# Side-chain swaps in a nanobody against cytochrome b-c1 complex subunit 7

A helical methionine, surrounded in the model by hydrophobic side chains of the binder, marks this site on cytochrome b-c1 complex subunit 7 from flowering plants (Mesangiospermae). The binder is a 117-residue nanobody. All structures and binding effects here are computed, not measured.

Target sequence: MASTFSKWLVDPKKNPLAAIHKKSLSARLRNYGLRYDDLHDPMYDLDVKEALNRLPREIVDARIQRLKRAMDLSMKHQYLPEDLQAMQTPFRSYLQEMLALVKRERAEREALGALPLYQRTIP

Starting nanobody: EVQLVESGGGLVQPGGSLTLSCAASGFTFGSHIMAWYRQAPGKKRELVAFITTVAVTYYMDSVKGRFTISRDNAKNSVYLQMNSLRAEDTAVYYCAAFDMKRIEFSWGQGTLVTVSS

A model of the two together, with the target as the first chain:
């Protein structure tokens, strides 16, 4: 399921409070031209850090430019113009497929006993 | 309570160097984008540089190649190394912490950098 939205974000049947929080979050993201994936913190999740390192440069650069714009707007106490807000796709994912791959690879390494086995097979 | 305390400002000659430091407390430092802004007399505050939680950096065009932002999450500190300083770099420099979830800034008091002969 390679959706631009995570199932928990768009499926209020699984979490009814998620529908209320998603609507509020969507409005804030549109105000500042951000996507939900921009808010993932690589410091708290090393898999996110690795996923960002693997993504194409233009996607990572676009993330930085969205963050810069949001910071500029917040400093000025402004929002994007309404026509630009309407054009935003706050839950269109660019990170989730790579993140899932990174997590599967880490889980496989841990199941195989991790570093000592690999170190012994590499000269 | 959020606190950001800048230091390292002062008077330098054109072509000189300074290192600004910002010590942070009262919040989870590693979860914030850290930034330096500056405000020259009679001008609006402008973004100089920021550094994400994983050390990805951004610089305004006029300082690229001359300034370097860095962070030390173990010391809850962010730094701005300023080289090849010019008169137009004269400003009060502010440390800022940006909370991505709240989309809000916390600000330091500022430190004055004066570049003059």

Numbering is sequential along each chain and follows no antibody scheme. The methionine is target Met71, and around it lie binder Ile33, Phe50, Phe98 and Phe105, drawn from all three complementarity-determining regions (CDRs). Each round modifies the best design so far, called the parent, and is compared with it.

## Round 1: V56L

Binder Val56, in CDR2, rests against target Ile64. The predicted effect of V56L is strongly favorable for binding. Leucine keeps Ile64 and adds target Val60, so its extra length probably covers more of this hydrophobic patch. The swap is carried forward.

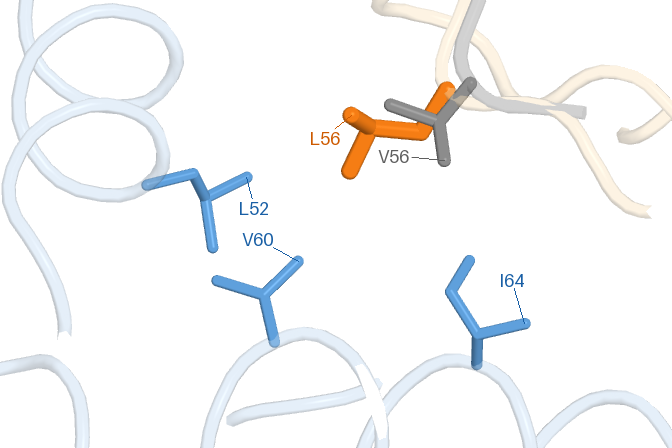
V56L beside target Leu52, Val60 and Ile64, with the old side chain gray, the new one orange and target residues blue. Each close-up shows one of several predicted models, with close polar atoms joined by dashes; the text goes by what most predictions agree on, which may be fewer bonds.

## Round 2: G30H and I33M

In CDR1, Gly30 grazes target Asp41 and Met43, while Ile33 lies against target Leu67 and Met71. With both swaps, the modelled binder appears to bind much less tightly, and the parent stays. His30 skims target Pro42 and Asp45, and Met33 keeps only Leu67. Binder Ile103 and Phe105 also lose contacts, despite gains elsewhere. Poorer cover of Met71 may be responsible, though neither swap is isolated.

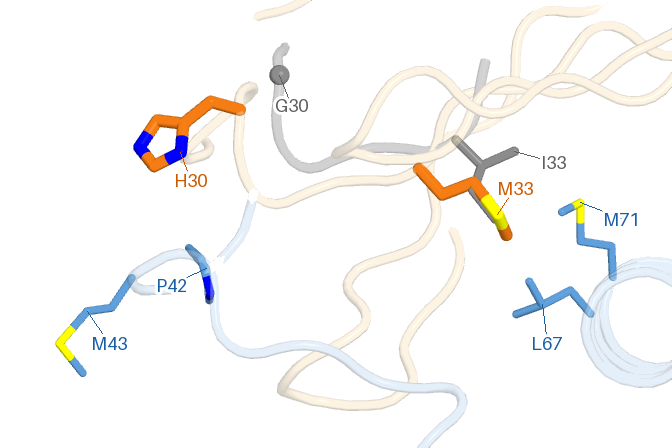
I33M and G30H with target Pro42, Met43, Leu67 and Met71.

## Round 3: G30D

Binder Gly30, at the fringe of target Asp41 and Met43, now changes alone. Given G30D, the binder is expected to bind about as well as before. Aspartate finds no lasting partner, which may explain the indifference. Glycine is retained.

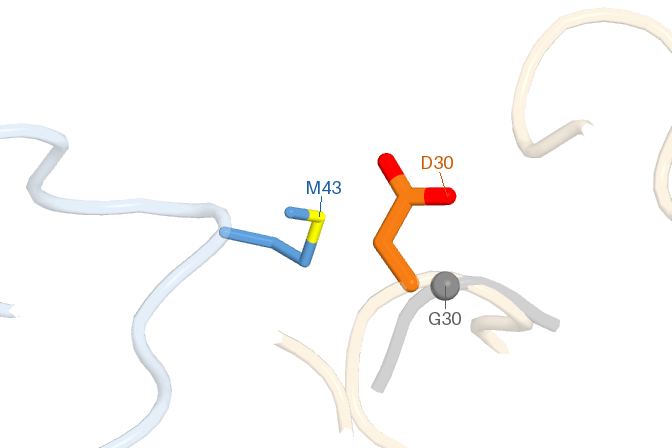
G30D with target Met43.

## Round 4: A55D and I103N

Ala55 in CDR2 has no stable contact, while Ile103 in CDR3 touches target Tyr32 and hydrogen-bonds through its backbone to target Ser74. Introduced into the parent, the pair produces a predicted gain in binding, and both are kept. Asp55 forms a salt bridge with target Lys49, and Asn103 preserves the isoleucine's contacts. The new charge pair is a plausible cause, but it is not tested alone.

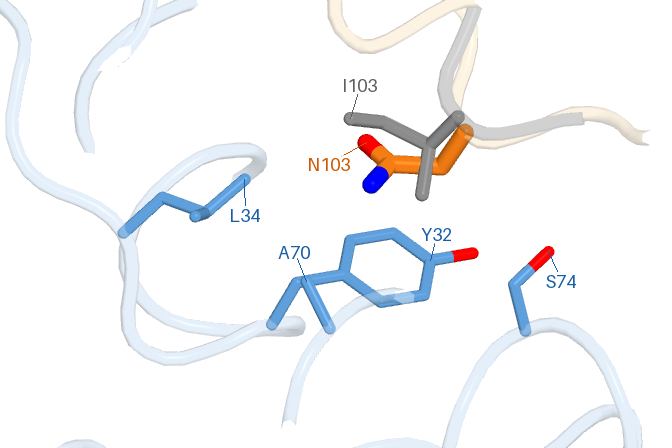
I103N with target Tyr32, Leu34, Ala70 and Ser74.

## Round 5: F50Y

Phe50 in CDR2 sits among target Ile64, Lys68 and Met71. The computed effect of F50Y is strongly unfavorable, and the swap is dropped. The variant cannot be placed reliably on the target. Tyrosine adds only a hydroxyl, which suggests that this largely nonpolar spot lacks room or a partner for it.

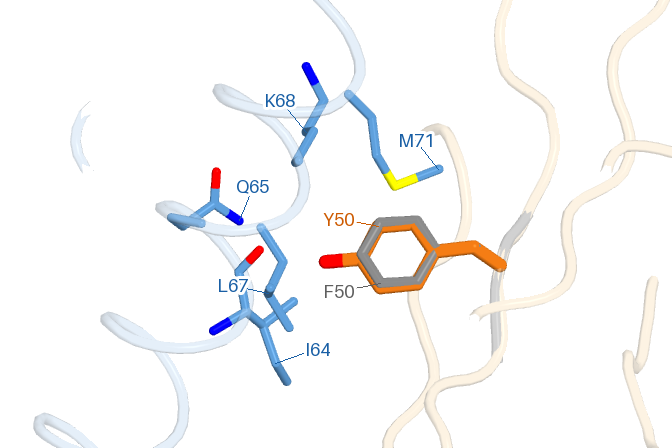
F50Y laid onto the parent's pose, with target Ile64, Lys68 and Met71.

## Round 6: G30V and F50W

Binder Gly30 has no steady partner in this parent, whereas Phe50 meets target Ile64, Lys68 and Met71. With these swaps, the binder is predicted to bind far less tightly, so neither is kept. No dependable binding geometry emerges. The bulky indole is the likelier cause, given how position 50 responds to tyrosine.

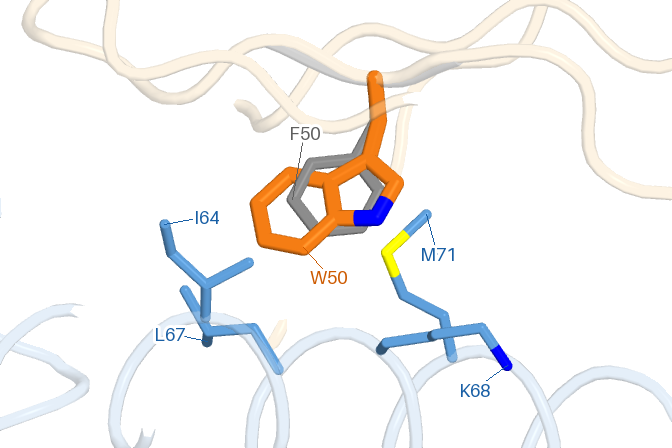
F50W laid onto the parent's pose, with target Ile64, Leu67, Lys68 and Met71.

## Round 7: N103W

Binder Asn103 touches target Tyr32 and makes a backbone hydrogen bond to Ser74. If given N103W, the binder is expected to bind much the same, and asparagine stays. Tryptophan keeps both interactions and spreads onto target Arg28, Leu34 and Leu39. The contacts do not explain why this wider reach brings no benefit.

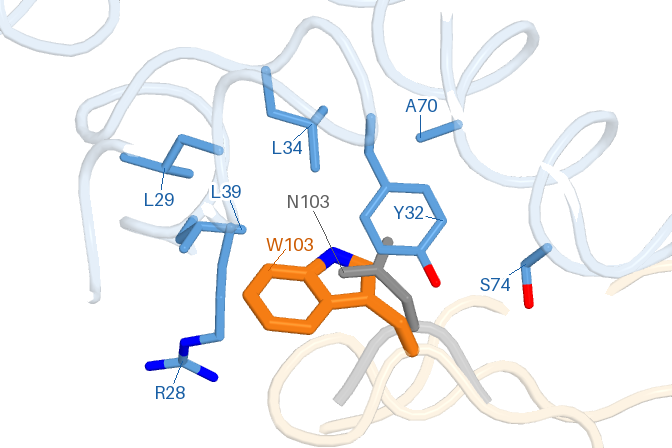
N103W with target Arg28, Tyr32, Leu34, Leu39 and Ser74.

## Round 8: F98L

Phe98 in CDR3 lies against target Met71 and Ser74. Introduced into the parent, F98L produces a large loss in predicted binding and is discarded. The model yields no trustworthy complex. Leucine's shape may fit poorly beside Met71, but there are no contacts to confirm this.

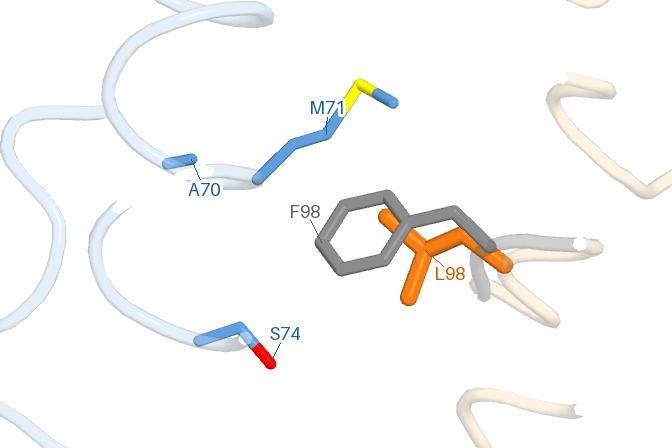
F98L laid onto the parent's pose, with target Ala70, Met71 and Ser74.

## Round 9: S31G, Y58F, F98P and E104F

Ser31 in CDR1 has no stable contact here, and Tyr58 in CDR2 leans on target Ile64 and Lys68. In CDR3, Phe98 covers target Met71 and Ser74, and Glu104 grazes Ser74. The combined effect is computed to be strongly unfavorable, so the parent stands. The variant's placement is uncertain. Proline could distort CDR3, but the four swaps cannot be separated.

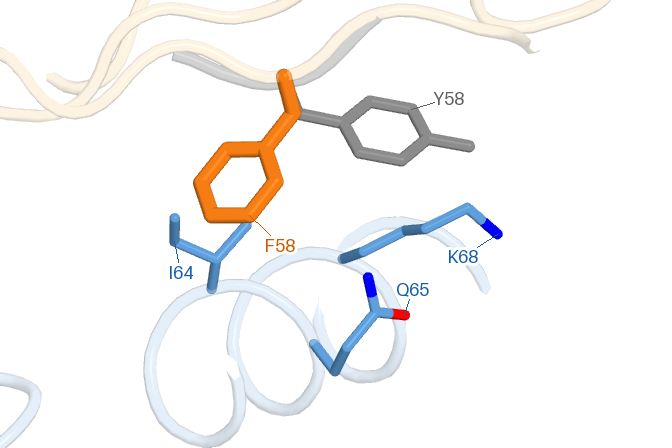
Y58F laid onto the parent's pose, with target Ile64, Gln65 and Lys68.

## Round 10: F50K and D55E

Binder Phe50 contacts target Ile64, Lys68 and Met71, and Asp55 pairs with target Lys49. With both swaps, the modelled binder appears to bind much less tightly, and neither is adopted. It docks differently, with Lys50 just reaching target Glu110 and Glu55 unpaired. A charge at position 50 probably suits the original hydrophobic patch poorly, although D55E may contribute.

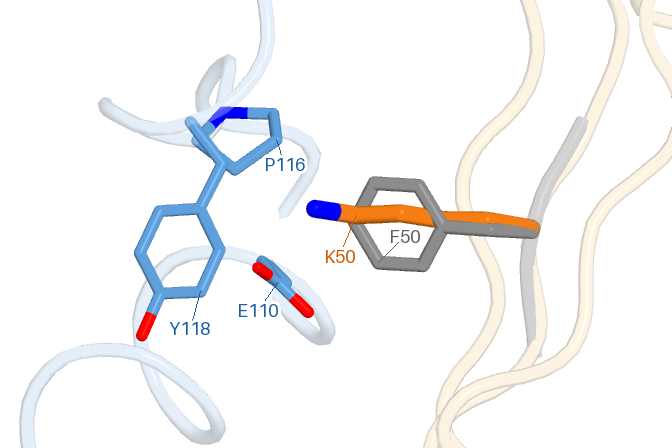
F50K with the parent laid onto the new pose, showing target Glu110, Pro116 and Tyr118.

## Round 11: G30V and F98V

Binder Gly30 lacks a steady contact, while Phe98 meets target Met71 and Ser74. Given both valines, the binder is expected to bind about equally well, and the parent remains. Val30 stays unengaged, Val98 keeps Met71, and binder Met100 shifts from target Leu67 to Ala70 and Met71. This repacking may compensate for the missing ring, though it leaves unclear why leucine at 98 fares so differently.

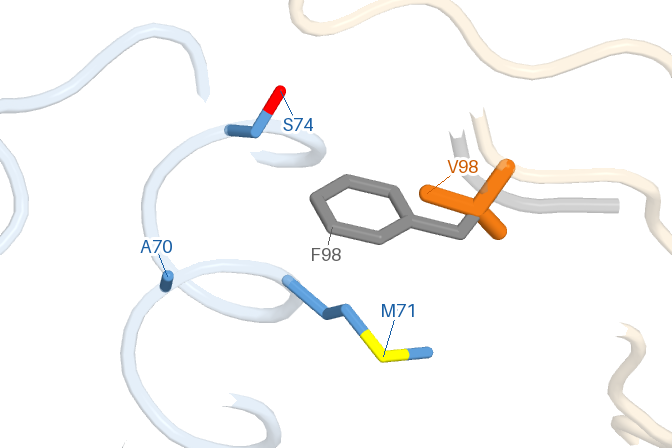
F98V with target Ala70, Met71 and Ser74.

## Round 12: T52F and F105L

Thr52 in CDR2 brushes target Leu67, and Phe105 in CDR3 spans target Met71, Ser74 and Met75. Together the swaps produce a large predicted loss in binding and are dropped. Phe52 reaches target Pro42, while Leu105 gains a backbone hydrogen bond to Ser74 but leaves Met71. Binder Phe50, Val54 and Leu56 also lose contacts. Crowding in CDR2, thinner cover of Met71 or both could be responsible.

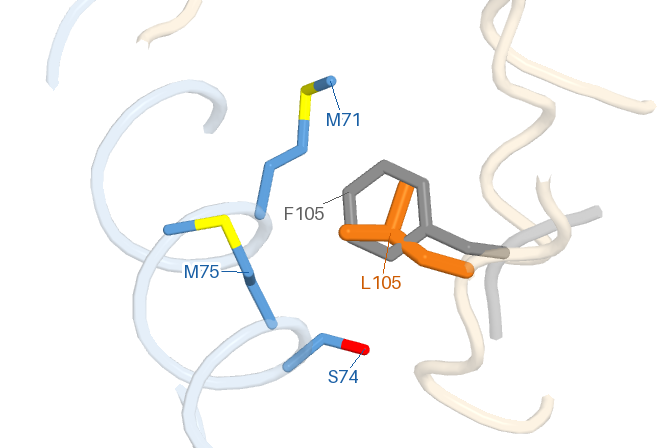
F105L with target Met71, Ser74 and Met75.

## Round 13: G30M

Binder Gly30 again starts without a lasting partner. The predicted effect of G30M is roughly neutral, and glycine stays. Methionine settles against target Pro42 and Met43, binder Ser31 hydrogen-bonds to target Asp41, and binder Thr53 meets Pro42. These peripheral contacts may be too exposed to add much.

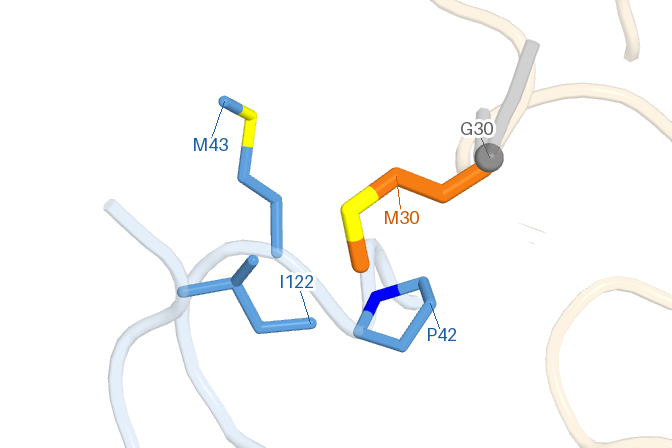
G30M with target Pro42, Met43 and Ile122.

## Round 14: F50E and D55N

Binder Phe50 nestles against target Ile64, Lys68 and Met71, while Asp55 bridges to target Lys49. With these swaps, the binder is predicted to bind less tightly, and the parent is retained. In an altered pose, Glu50 hydrogen-bonds to target His21 and forms a salt bridge with Arg28, while Asn55 has no steady contact. The new polar interactions apparently do not repay the loss of the original arrangement.

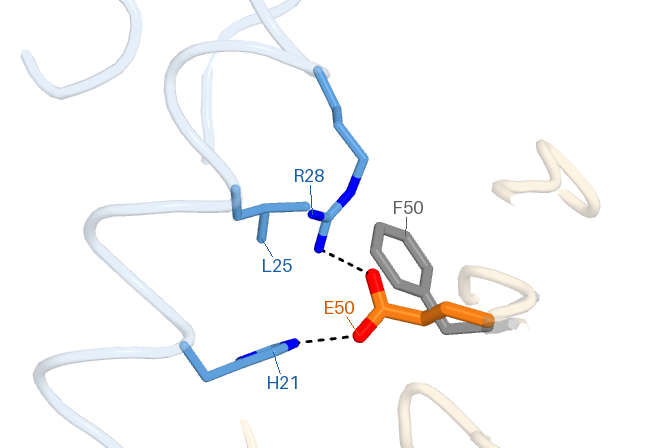
F50E with the parent laid onto the new pose, showing target His21, Leu25 and Arg28.

## Round 15: T53Y

Thr53 in CDR2 only skims target His40. If given T53Y, the binder is expected to bind about as before, so the swap is not kept. Tyrosine hydrogen-bonds to the His40 backbone and lies along target His40, Asp41, Pro42 and Asp45. Binder Phe50 meanwhile loses target Ile64, which may offset the gain.

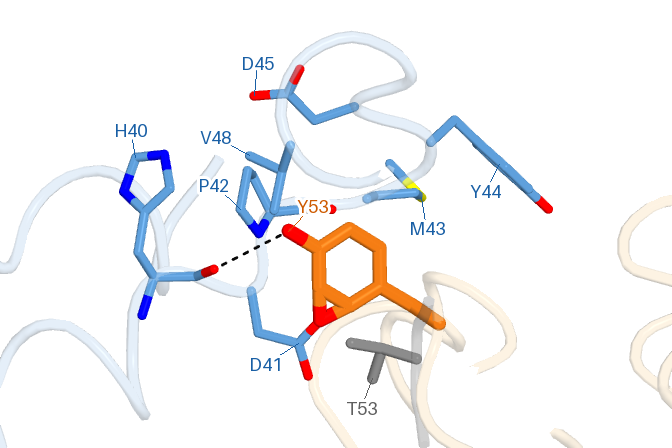
T53Y with target His40, Asp41, Pro42 and Asp45.

## Round 16: T53Q, M100L, K101G and E104K

Binder Thr53 grazes target His40. In CDR3, Met100 rests on target Leu67, Lys101 brushes target Arg28 and Leu39, and Glu104 just reaches target Ser74. Introduced into the parent, the four swaps produce a predicted gain in binding, and all are carried forward.

Gln53 now lies against His40, Leu100 contacts target Leu34, Leu39 and Leu67, and the Gly101 backbone hydrogen-bonds to Arg28. Lys104 has no stable partner, and binder Asn103 loses its bond to Ser74. Fuller packing among the leucines and removal of a positive charge near Arg28 are both plausible causes, but neither is isolated.

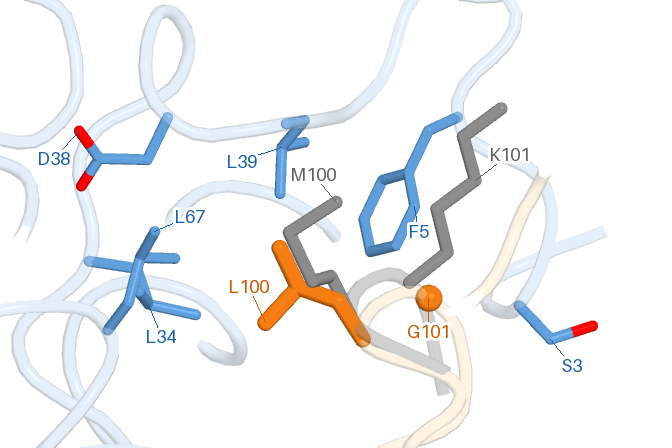
M100L and K101G with target Leu34, Asp38, Leu39 and Leu67.

## Round 17: L56W and N103L

Binder Leu56 now touches target Leu52, Val60 and Ile64, and Asn103 touches target Tyr32. With both swaps, the modelled binder appears to bind about as tightly, leaving the parent in place. Trp56 adds target Arg63, and Leu103 keeps Tyr32 and restores the backbone bond to Ser74. Binder Gln53 and Val54 shift toward target Pro42 at the expense of other contacts, so gains and losses may cancel.

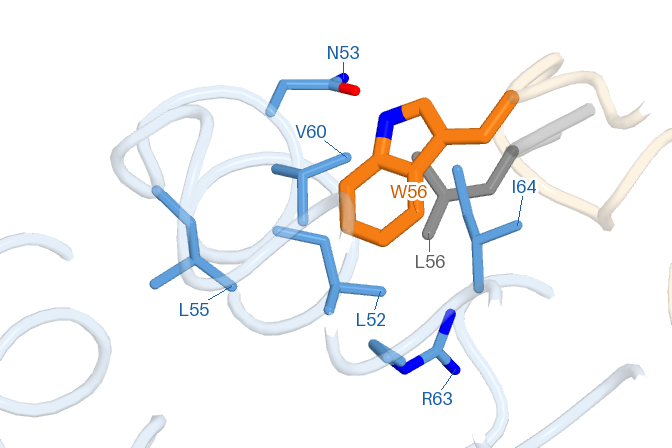
L56W with target Leu52, Val60, Arg63 and Ile64.

## Round 18: G30E, V54L, L56Y and F98Y

Binder Gly30 grazes target His40, and Val54 in CDR2 meets target Asp45, Val48 and Lys49. Leu56 covers target Leu52, Val60 and Ile64, and Phe98 covers target Met71 and Ser74. Given all four swaps, the binder is expected to bind worse, and none is kept.

Glu30 reaches target Met43, and Leu54 meets target Pro42, Lys49 and Leu52. Tyr56 hydrogen-bonds to target Asn53, and Tyr98 to target Ser74 and the Ala70 backbone. Binder Asp55, however, loses its salt bridge. That loss, or the cost of burying hydroxyls, may outweigh the new bonds.

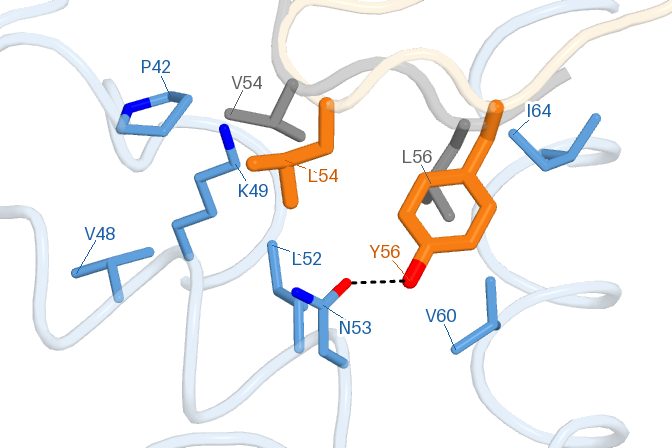
V54L and L56Y with target Pro42, Lys49, Leu52, Asn53, Val60 and Ile64.

## The resulting design

The best design is that of round 16, carrying T53Q, A55D, V56L, M100L, K101G, I103N and E104K. It is predicted to bind far better than the start, and its interface is modelled with confidence.

Final nanobody: EVQLVESGGGLVQPGGSLTLSCAASGFTFGSHIMAWYRQAPGKKRELVAFITQVDLTYYMDSVKGRFTISRDNAKNSVYLQMNSLRAEDTAVYYCAAFDLGRNKFSWGQGTLVTVSS

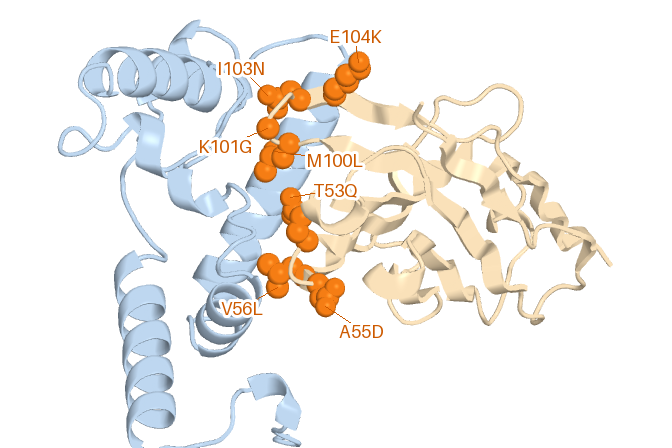
The whole final complex, with the target pale blue, the binder pale orange and side chains that differ from the start as orange spheres.

## What the target wants from a binder

The predictions favor hydrophobic cover along the target helix from Val60 to Met75. Binder Ile33, Phe50, Phe98 and Phe105 surround target Met71, binder Leu47 and Tyr58 adjoin target Lys68, and framework Tyr37 and Trp107 meet target Met75. Position 50 favors phenylalanine, since every variant replacing it fares worse. Ile33 and Phe105 are prudent to keep, although each is changed only alongside another swap. Position 98 accepts phenylalanine, or valine in the one pairing tried, but not leucine.

Around this core, position 56 favors a hydrophobic side chain longer than valine, and leucine suffices. The improved combinations also feature Asp55 opposite target Lys49, Leu100 among the target's leucines and Gly101 beside target Arg28, though their separate contributions are unknown.

The predictions argue against charge or added bulk at position 50 and against changes that uncover Met71. They give little reason to place large side chains at binder positions 30, 53 or 103, where added contact alone leaves computed binding about the same.